Side-chain changes in a nanobody directed at an archaeal glycosyl transferase family 28 protein

The target is a glycosyl transferase family 28 C-terminal domain-containing protein from Archaea, with the sequence: MKIFATLGTHPQPMDRLLEKLDELAGKGRLGKESDLFAQTGSCTHHPINFESKALLEARELEQRIKWADLVISHGGAGSIIHALRLKKKLIVVPRLERFGEHTDSHQVELAKAMERENKAIVVYGMDRLEQAIKDAAKFKPNLDSTRKDLVKAVKACLGPKGLGYGLGCGLG

The starting nanobody, numbered sequentially along its chain like the target, is: QVQLVESGGGLVRTGGSLRLSCAASGSVSSILSAKWYRQAPGLQREWIATIYLGDYTDYASSVEGRFTGSRENEETVYLYLNNLEPEDTAVYYCEVRLKGSPPRYWGQGTQVTVSS

Predicted structure:
Amino acid sequence: MKIFATLGTHPQPMDRLLEKLDELAGKGRLGKESDLFAQTGSCTHHPINFESKALLEARELEQRIKWADLVISHGGAGSIIHALRLKKKLIVVPRLERFGEHTDSHQVELAKAMERENKAIVVYGMDRLEQAIKDAAKFKPNLDSTRKDLVKAVKACLGPKGLGYGLGCGLG
Amino acid sequence: QVQLVESGGGLVRTGGSLRLSCAASGSVSSILSAKWYRQAPGLQREWIATIYLGDYTDYASSVEGRFTGSRENEETVYLYLNNLEPEDTAVYYCEVRLKGSPPRYWGQGTQVTVSS
Repeated sequence: MKIFATLGTHPQPMDRLLEKLDELAGKGRLGKESDLFAQTGSCTHHPINFESKALLEARELEQRIKWADLVISHGGAGSIIHALRLKKKLIVVPRLERFGEHTDSHQVELAKAMERENKAIVVYGMDRLEQAIKDAAKFKPNLDSTRKDLVKAVKACLGPKGLGYGLGCGLG
Repeated sequence: QVQLVESGGGLVRTGGSLRLSCAASGSVSSILSAKWYRQAPGLQREWIATIYLGDYTDYASSVEGRFTGSRENEETVYLYLNNLEPEDTAVYYCEVRLKGSPPRYWGQGTQVTVSS
């Protein structure tokens, strides 16, 4: 199983996810034939059990999502939209304020909406990540026409500048 | 102890092809990635390709479409050099990362010479 993980480009690192992925890969817990690549952003952990790159250009990001069977996303709207458009199995691990990973709740609200609509598996705690990866192999996401409505709702949550109207993604 | 060996170089005519090999041996885990470089006489070392696991290869623009990377197994990668030109004459080097190992490993290089 080809896995692409993205930690985004936020100035706040999300090392808890990167470290857990490195642990699982080193213990062979990602599956016998799993290949993992990660965009690490501002993370300070340097994985030794899979390859990574801090920043990807837009075309590299798209190529990695196309390459992947499973996308693990930090909850950023951009990576979620790309994964859904390419009909990829998706795990969302939203950035959380209590870990100093961001200061607003838009990504958490988007993750909740994705979970309610059965479009992604959502993981909040790292103790659940291994099981979520195993479950992803058999996950049948809802990819119906509502994808256009989900994309519109995500854009509305971000607003024209990504601020100002960032009231959370209550997709209902 | 890890040993890294490049091979497959040689003398070839313009338009010819070669297959370069980069093989890790010893107490070796899987290759995570293999970077290919080349160095022509009097020039700086040039990155030309990175071969990742899972059938993914990045190429420098100078070789894209002519060179193809592939993985043979967990310890060996290939770089296929096609439509070779005299400007491709260089020593070709492979640098690898191994799973679970922080160091990067380099080989001694393999000479490619393209004649007119």

All structures and binding effects described here are computed predictions, and none has been measured.

The first variant combines S33N, G54Y and G100P, which push predicted binding sharply downward. In the starting binder, Ser33 hydrogen-bonds to target Glu51, the Gly54 backbone to target Trp67, and the Gly100 backbone to target Ile48 and Asn49. The variant cannot be placed reliably on the target. Replacing glycines may restrict the loop shapes that these bonds require, although no single change can be blamed.

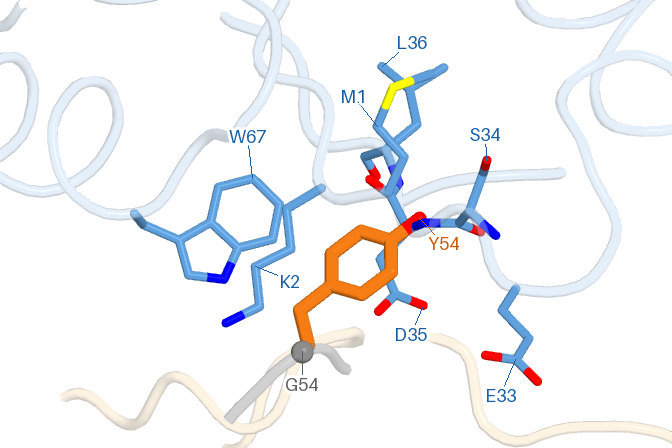
G54Y is laid onto the earlier design's pose near target Asp35 and Trp67, with the old residue in gray, the new side chain in orange and target residues in blue. In every panel, a dashed line is a polar contact in that particular model; a bond that most other predictions lack is treated as absent in the text.

For S33T alone, the result is far poorer predicted binding than the starting design's. Binder Ser33 both touches and hydrogen-bonds to target Glu51, whereas the threonine variant has no dependable binding position. Threonine keeps the hydroxyl but adds a methyl group, which suggests that this CDR1 site has little room for branching.

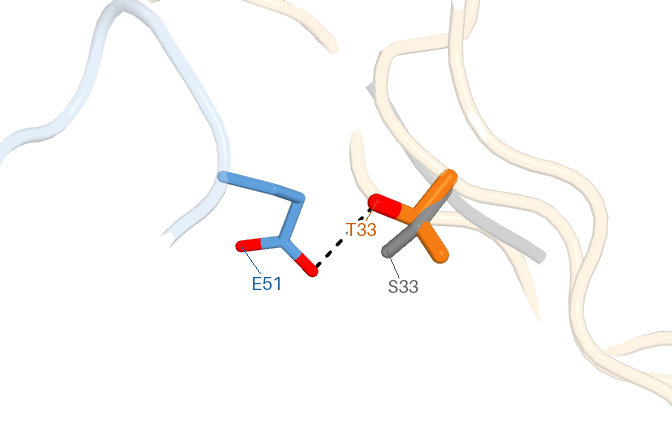
S33T is shown beside target Glu51.

The verdict on L53R is an improved binder in the prediction. Leu53, in the binder's CDR2, rests against target Asp35, pairing a hydrocarbon with a charged group. Arginine keeps that contact and adds a salt bridge, so complementary charge is the likely source of the gain. This variant becomes the running best.

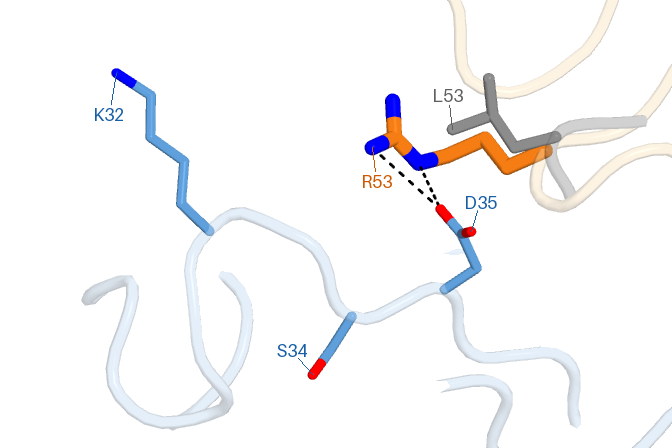
L53R is shown with target Lys32, Ser34 and Asp35.

Applied together to the running best, L32V, Y52W and G54R yield a binder predicted to be much looser. Beforehand, binder Leu32 lies against target Asn49 and Phe50, binder Tyr52 meets target Phe37 and Glu51, and the binder's Gly54 backbone bonds to target Asp35 and Trp67. No credible complex emerges afterward. Shortening one side chain while enlarging two others may spoil the fit, but the effects cannot be separated.

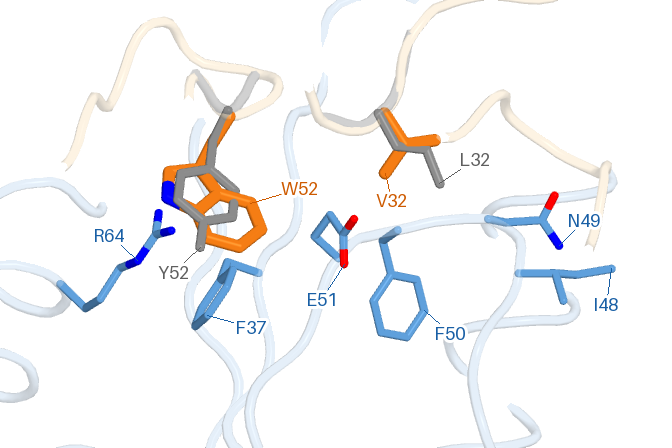
Y52W and L32V are laid onto the earlier design's pose near target Phe37, Asn49, Phe50 and Glu51.

Predicted engagement of the target by the Y56F variant persists essentially unchanged. Binder Tyr56, in CDR2, lies against Gln63, Arg64 and Trp67 on a target helix and hydrogen-bonds to Gln63. Phenylalanine gives up that bond but keeps the packing, suggesting that the ring matters more than the hydroxyl. Elsewhere, binder Asp58 gains a salt bridge to target Lys53, while binder Gly54 and Lys99 lose their hydrogen bonds to the target. The change is not adopted.

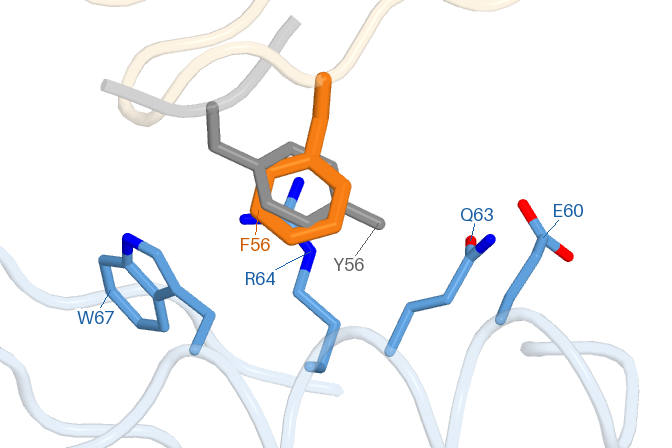
Y56F is shown with target Glu60, Gln63, Arg64 and Trp67.

Under D58L, modelled binding is far worse. Asp58, in the binder's CDR2, sits close to target Glu60, so a neutral replacement might be expected to relieve repulsion. Yet the leucine variant has no reliable placement, an outcome that the contacts do not explain. The running best still carries L53R alone.

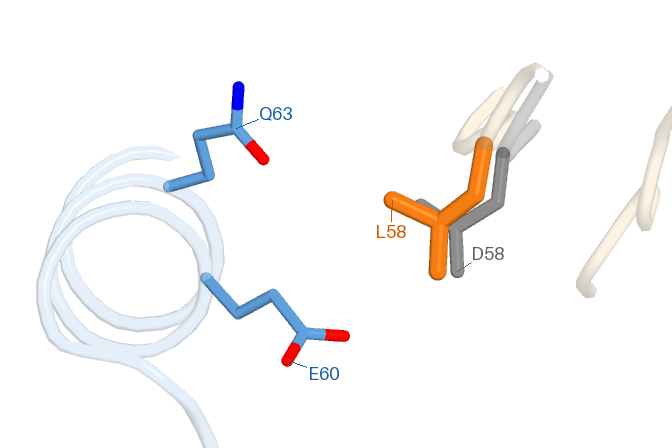
D58L is shown near target Glu60 and Gln63.

Together, S33H, Y56S and R97N drive predicted binding steeply down. In the running best, Ser33 hydrogen-bonds to target Glu51 and Tyr56 covers part of the target helix. Binder Arg97, in CDR3, forms a salt bridge with the same glutamate and a hydrogen bond to the backbone of target Pro47. The variant's contacts are too uncertain to describe. It alters two partners of Glu51 and removes an aromatic ring, and any of these could account for the loss.

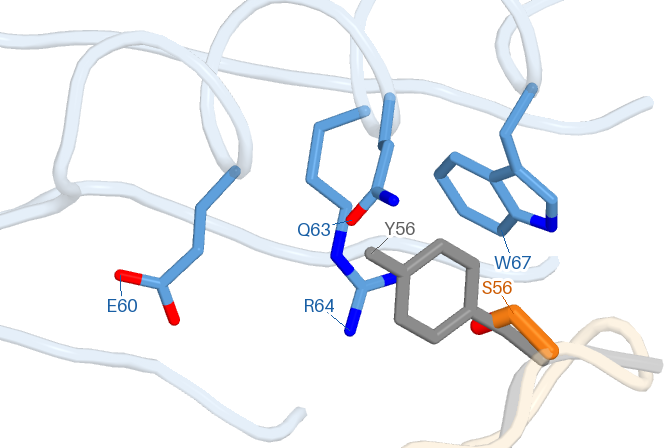
Y56S is laid onto the earlier design's pose beside target Gln63, Arg64 and Trp67.

The outcome for R97M is much poorer predicted binding. Methionine is long and flexible like the binder's Arg97, but it can neither pair with the charge of target Glu51 nor donate a side-chain hydrogen bond to target Pro47. No trustworthy complex results, which suggests that length alone is insufficient here.

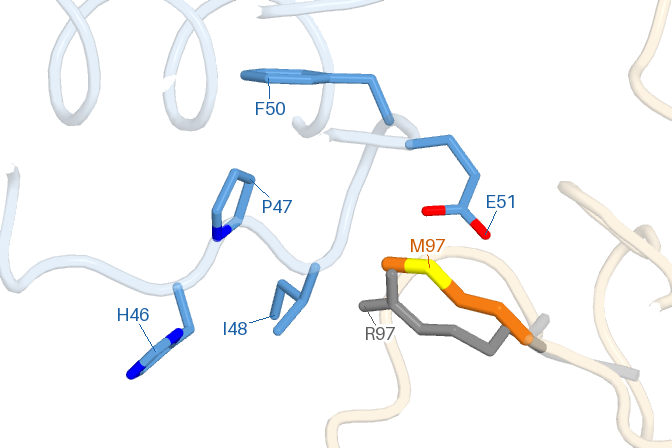
R97M is shown with target Pro47, Ile48 and Glu51.

For the R97Y variant, the computed verdict is a severely impaired binder. Tyrosine offers a broad ring and a hydroxyl, yet the arginine's bonds to target Pro47 and Glu51 give way to no well-defined arrangement. Taken with the methionine result, this points to a need for arginine's charge and geometry, and the running best keeps Arg97.

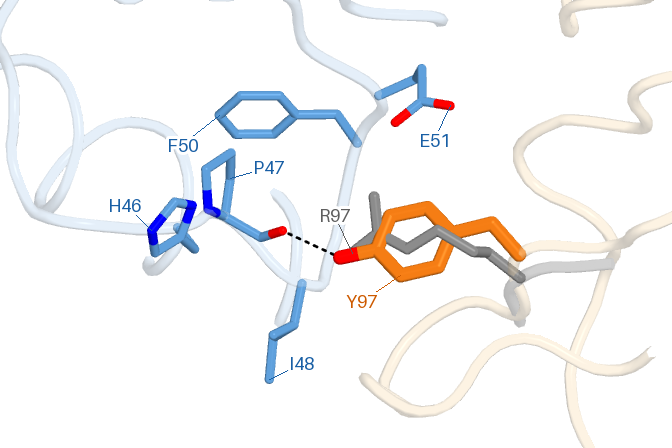
R97Y is shown with target Pro47, Phe50 and Glu51.

P102L, applied to the running best, yields a binder predicted to be tighter. Pro102, in the binder's CDR3, only grazes target Ile48, whereas leucine settles against it, probably burying more hydrophobic surface. Binder Arg104 also gains a salt bridge to target Glu51, while binder Arg97 loses its packing against that residue, so an adjustment of the loop may contribute. P102L joins L53R in the running best.

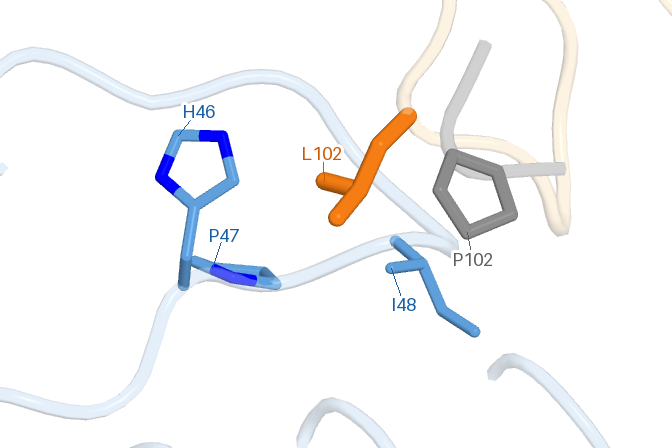
P102L is shown with target His46, Pro47 and Ile48.

When D58L is made in this new background, modelled engagement of the target wanes drastically. The change again removes the binder's negative charge beside target Glu60, and again leaves no dependable complex. The better CDR3 packing evidently does not compensate, and the change is set aside.

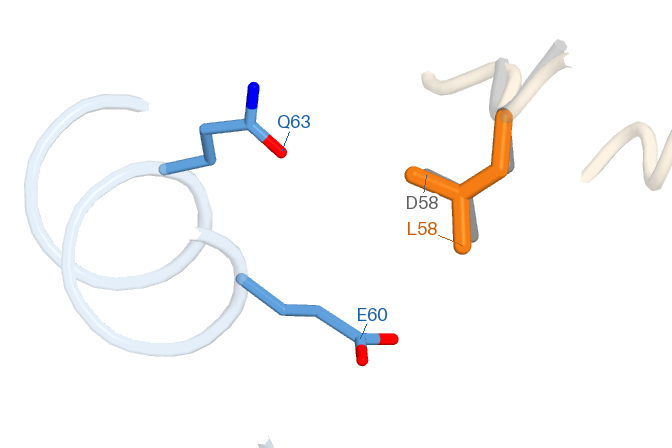
D58L is shown beside target Glu60 and Gln63.

Under L32P, K99P and L102K together, binding is predicted to be much worse. In the running best, Leu32 contacts target Asn49 and Phe50, Lys99 touches target Asn49 and bonds to the backbone of target Ala25, and Leu102 covers target Ile48. Where the variant would sit is unclear. The prolines may distort CDR1 and CDR3, and lysine brings charge to a hydrophobic contact, but these explanations are not tested separately.

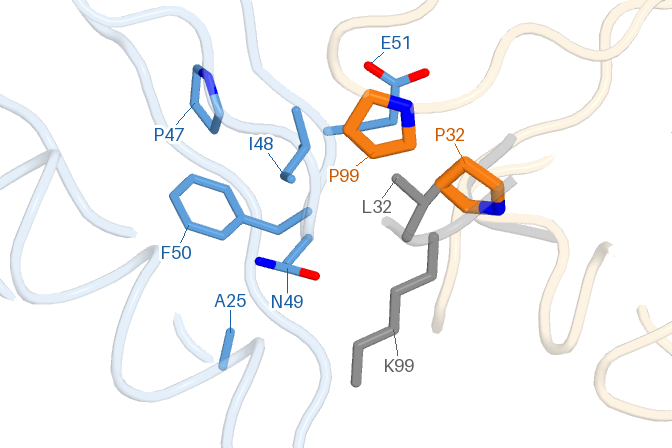
K99P and L32P are laid onto the earlier design's pose near target Ala25, Asn49 and Phe50.

P103E moves predicted binding upward. Neither proline nor glutamate at this CDR3 position of the binder makes lasting contact with the target, so the contacts offer no explanation. An indirect effect on loop shape or charge is possible. The change is carried forward with L53R and P102L.

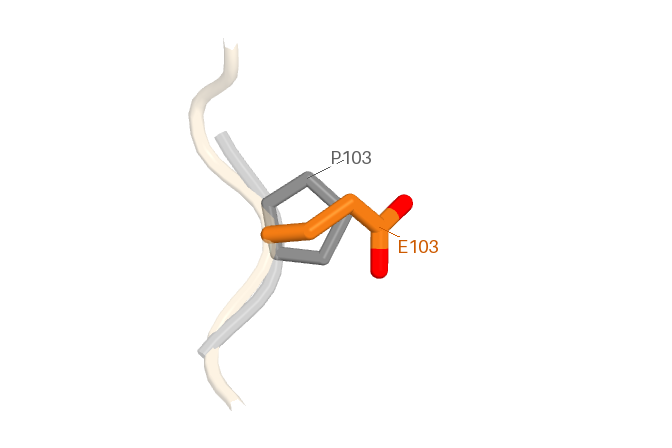
P103E is shown with no target residue close enough to be drawn.

The result of adding D58L to these three changes is, once more, far poorer predicted binding. Binder Asp58 still lies near the like charge of target Glu60, and the leucine variant still cannot be positioned with confidence. The cause remains unclear, and the running best is unchanged.

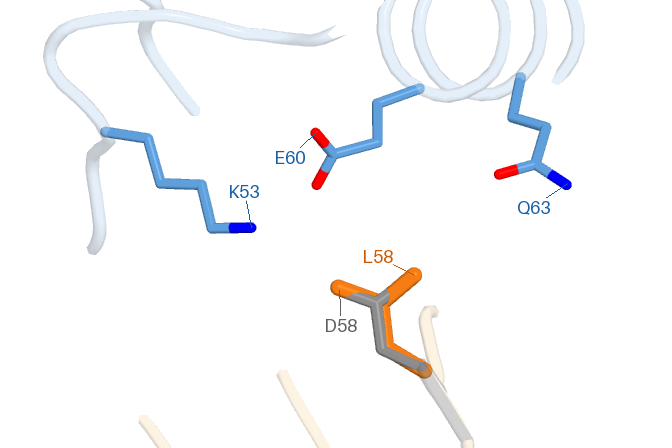
D58L is laid onto the earlier design's pose near target Lys53, Glu60 and Gln63.

On R53V, the verdict is an impaired binder in the prediction. Valine keeps the contact that binder Arg53 makes with target Asp35 but loses the salt bridge. Both leucine and valine thus fare worse than arginine, strengthening the inference that charge pairing is what helps here. Arg53 is retained.

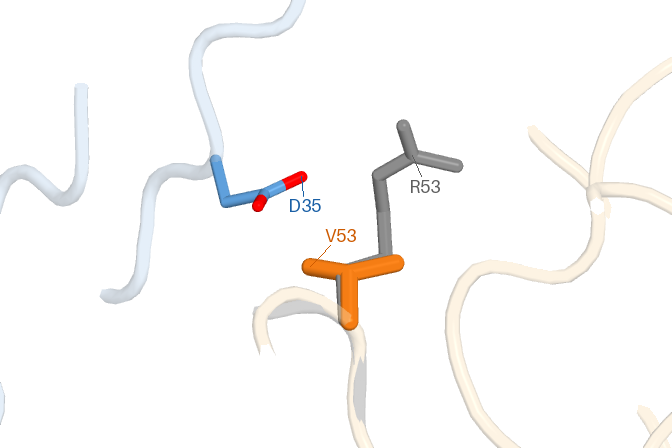
R53V is shown beside target Asp35.

Applied jointly, Y56F, D58L and S101T yield a binder expected to be tighter than the running best. Binder Phe56 keeps the packing against target Gln63, Arg64 and Trp67 without the hydrogen bond to Gln63. Binder Leu58 now rests against target Glu60, where aspartate placed a like charge, and binder Thr101 only brushes target Ile48, as serine did. Since Y56F alone is neutral in an earlier background and D58L alone is repeatedly harmful, the changes appear to depend on one another. Removing the hydroxyl at position 56 may help accommodate the nearby leucine, but no variant isolates that pair from S101T. All three are kept.

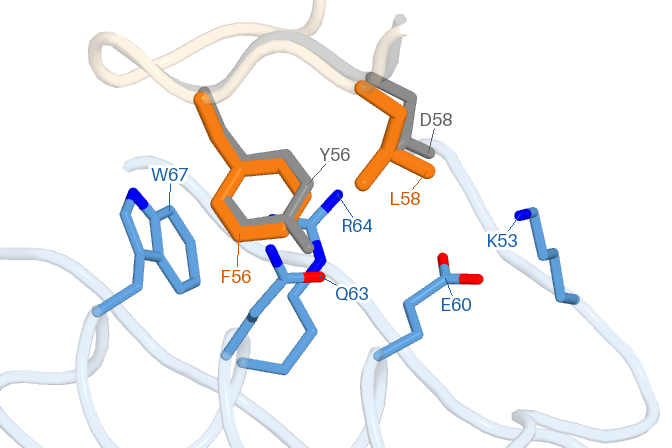
Y56F and D58L are shown with target Glu60, Gln63, Arg64 and Trp67.

The best design overall carries L53R, Y56F, D58L, S101T, P102L and P103E. It is predicted to bind far better than the starting nanobody, through a confidently modelled interface, and its sequence is: QVQLVESGGGLVRTGGSLRLSCAASGSVSSILSAKWYRQAPGLQREWIATIYRGDFTLYASSVEGRFTGSRENEETVYLYLNNLEPEDTAVYYCEVRLKGTLERYWGQGTQVTVSS

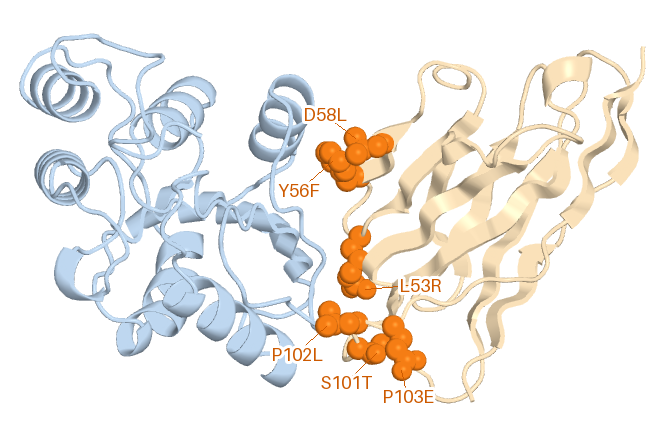
The whole final complex is shown with the target in pale blue, the binder in pale orange and the side chains that differ from the start as orange spheres.

The predictions favor a binder that meets two acidic residues on the target with arginines: Arg53 for target Asp35, and Arg97 for target Glu51 and the Pro47 backbone. Target Glu51 also appears to need the small hydroxyl side chain of binder Ser33, for which even threonine is a poor substitute. In CDR3, the hydrophobic Leu102 suits target Ile48 and in the best design also reaches target His46, while glutamate is preferred to proline at binder position 103 despite making no steady contact. Against the target helix, the favored arrangement is an aromatic ring at binder position 56, with leucine at 58 succeeding only in the company of Phe56 and Thr101.

Binder Leu32, Tyr52 and Lys99 supply further packing, and Gly54 and Gly100 supply backbone hydrogen bonds. Keeping them is the cautious choice, although they are altered only in combinations, so their individual importance is uncertain. The predictions argue most directly against uncharged replacements for the binder's arginines at 53 and 97, added bulk at 33, and leucine introduced by itself at 58.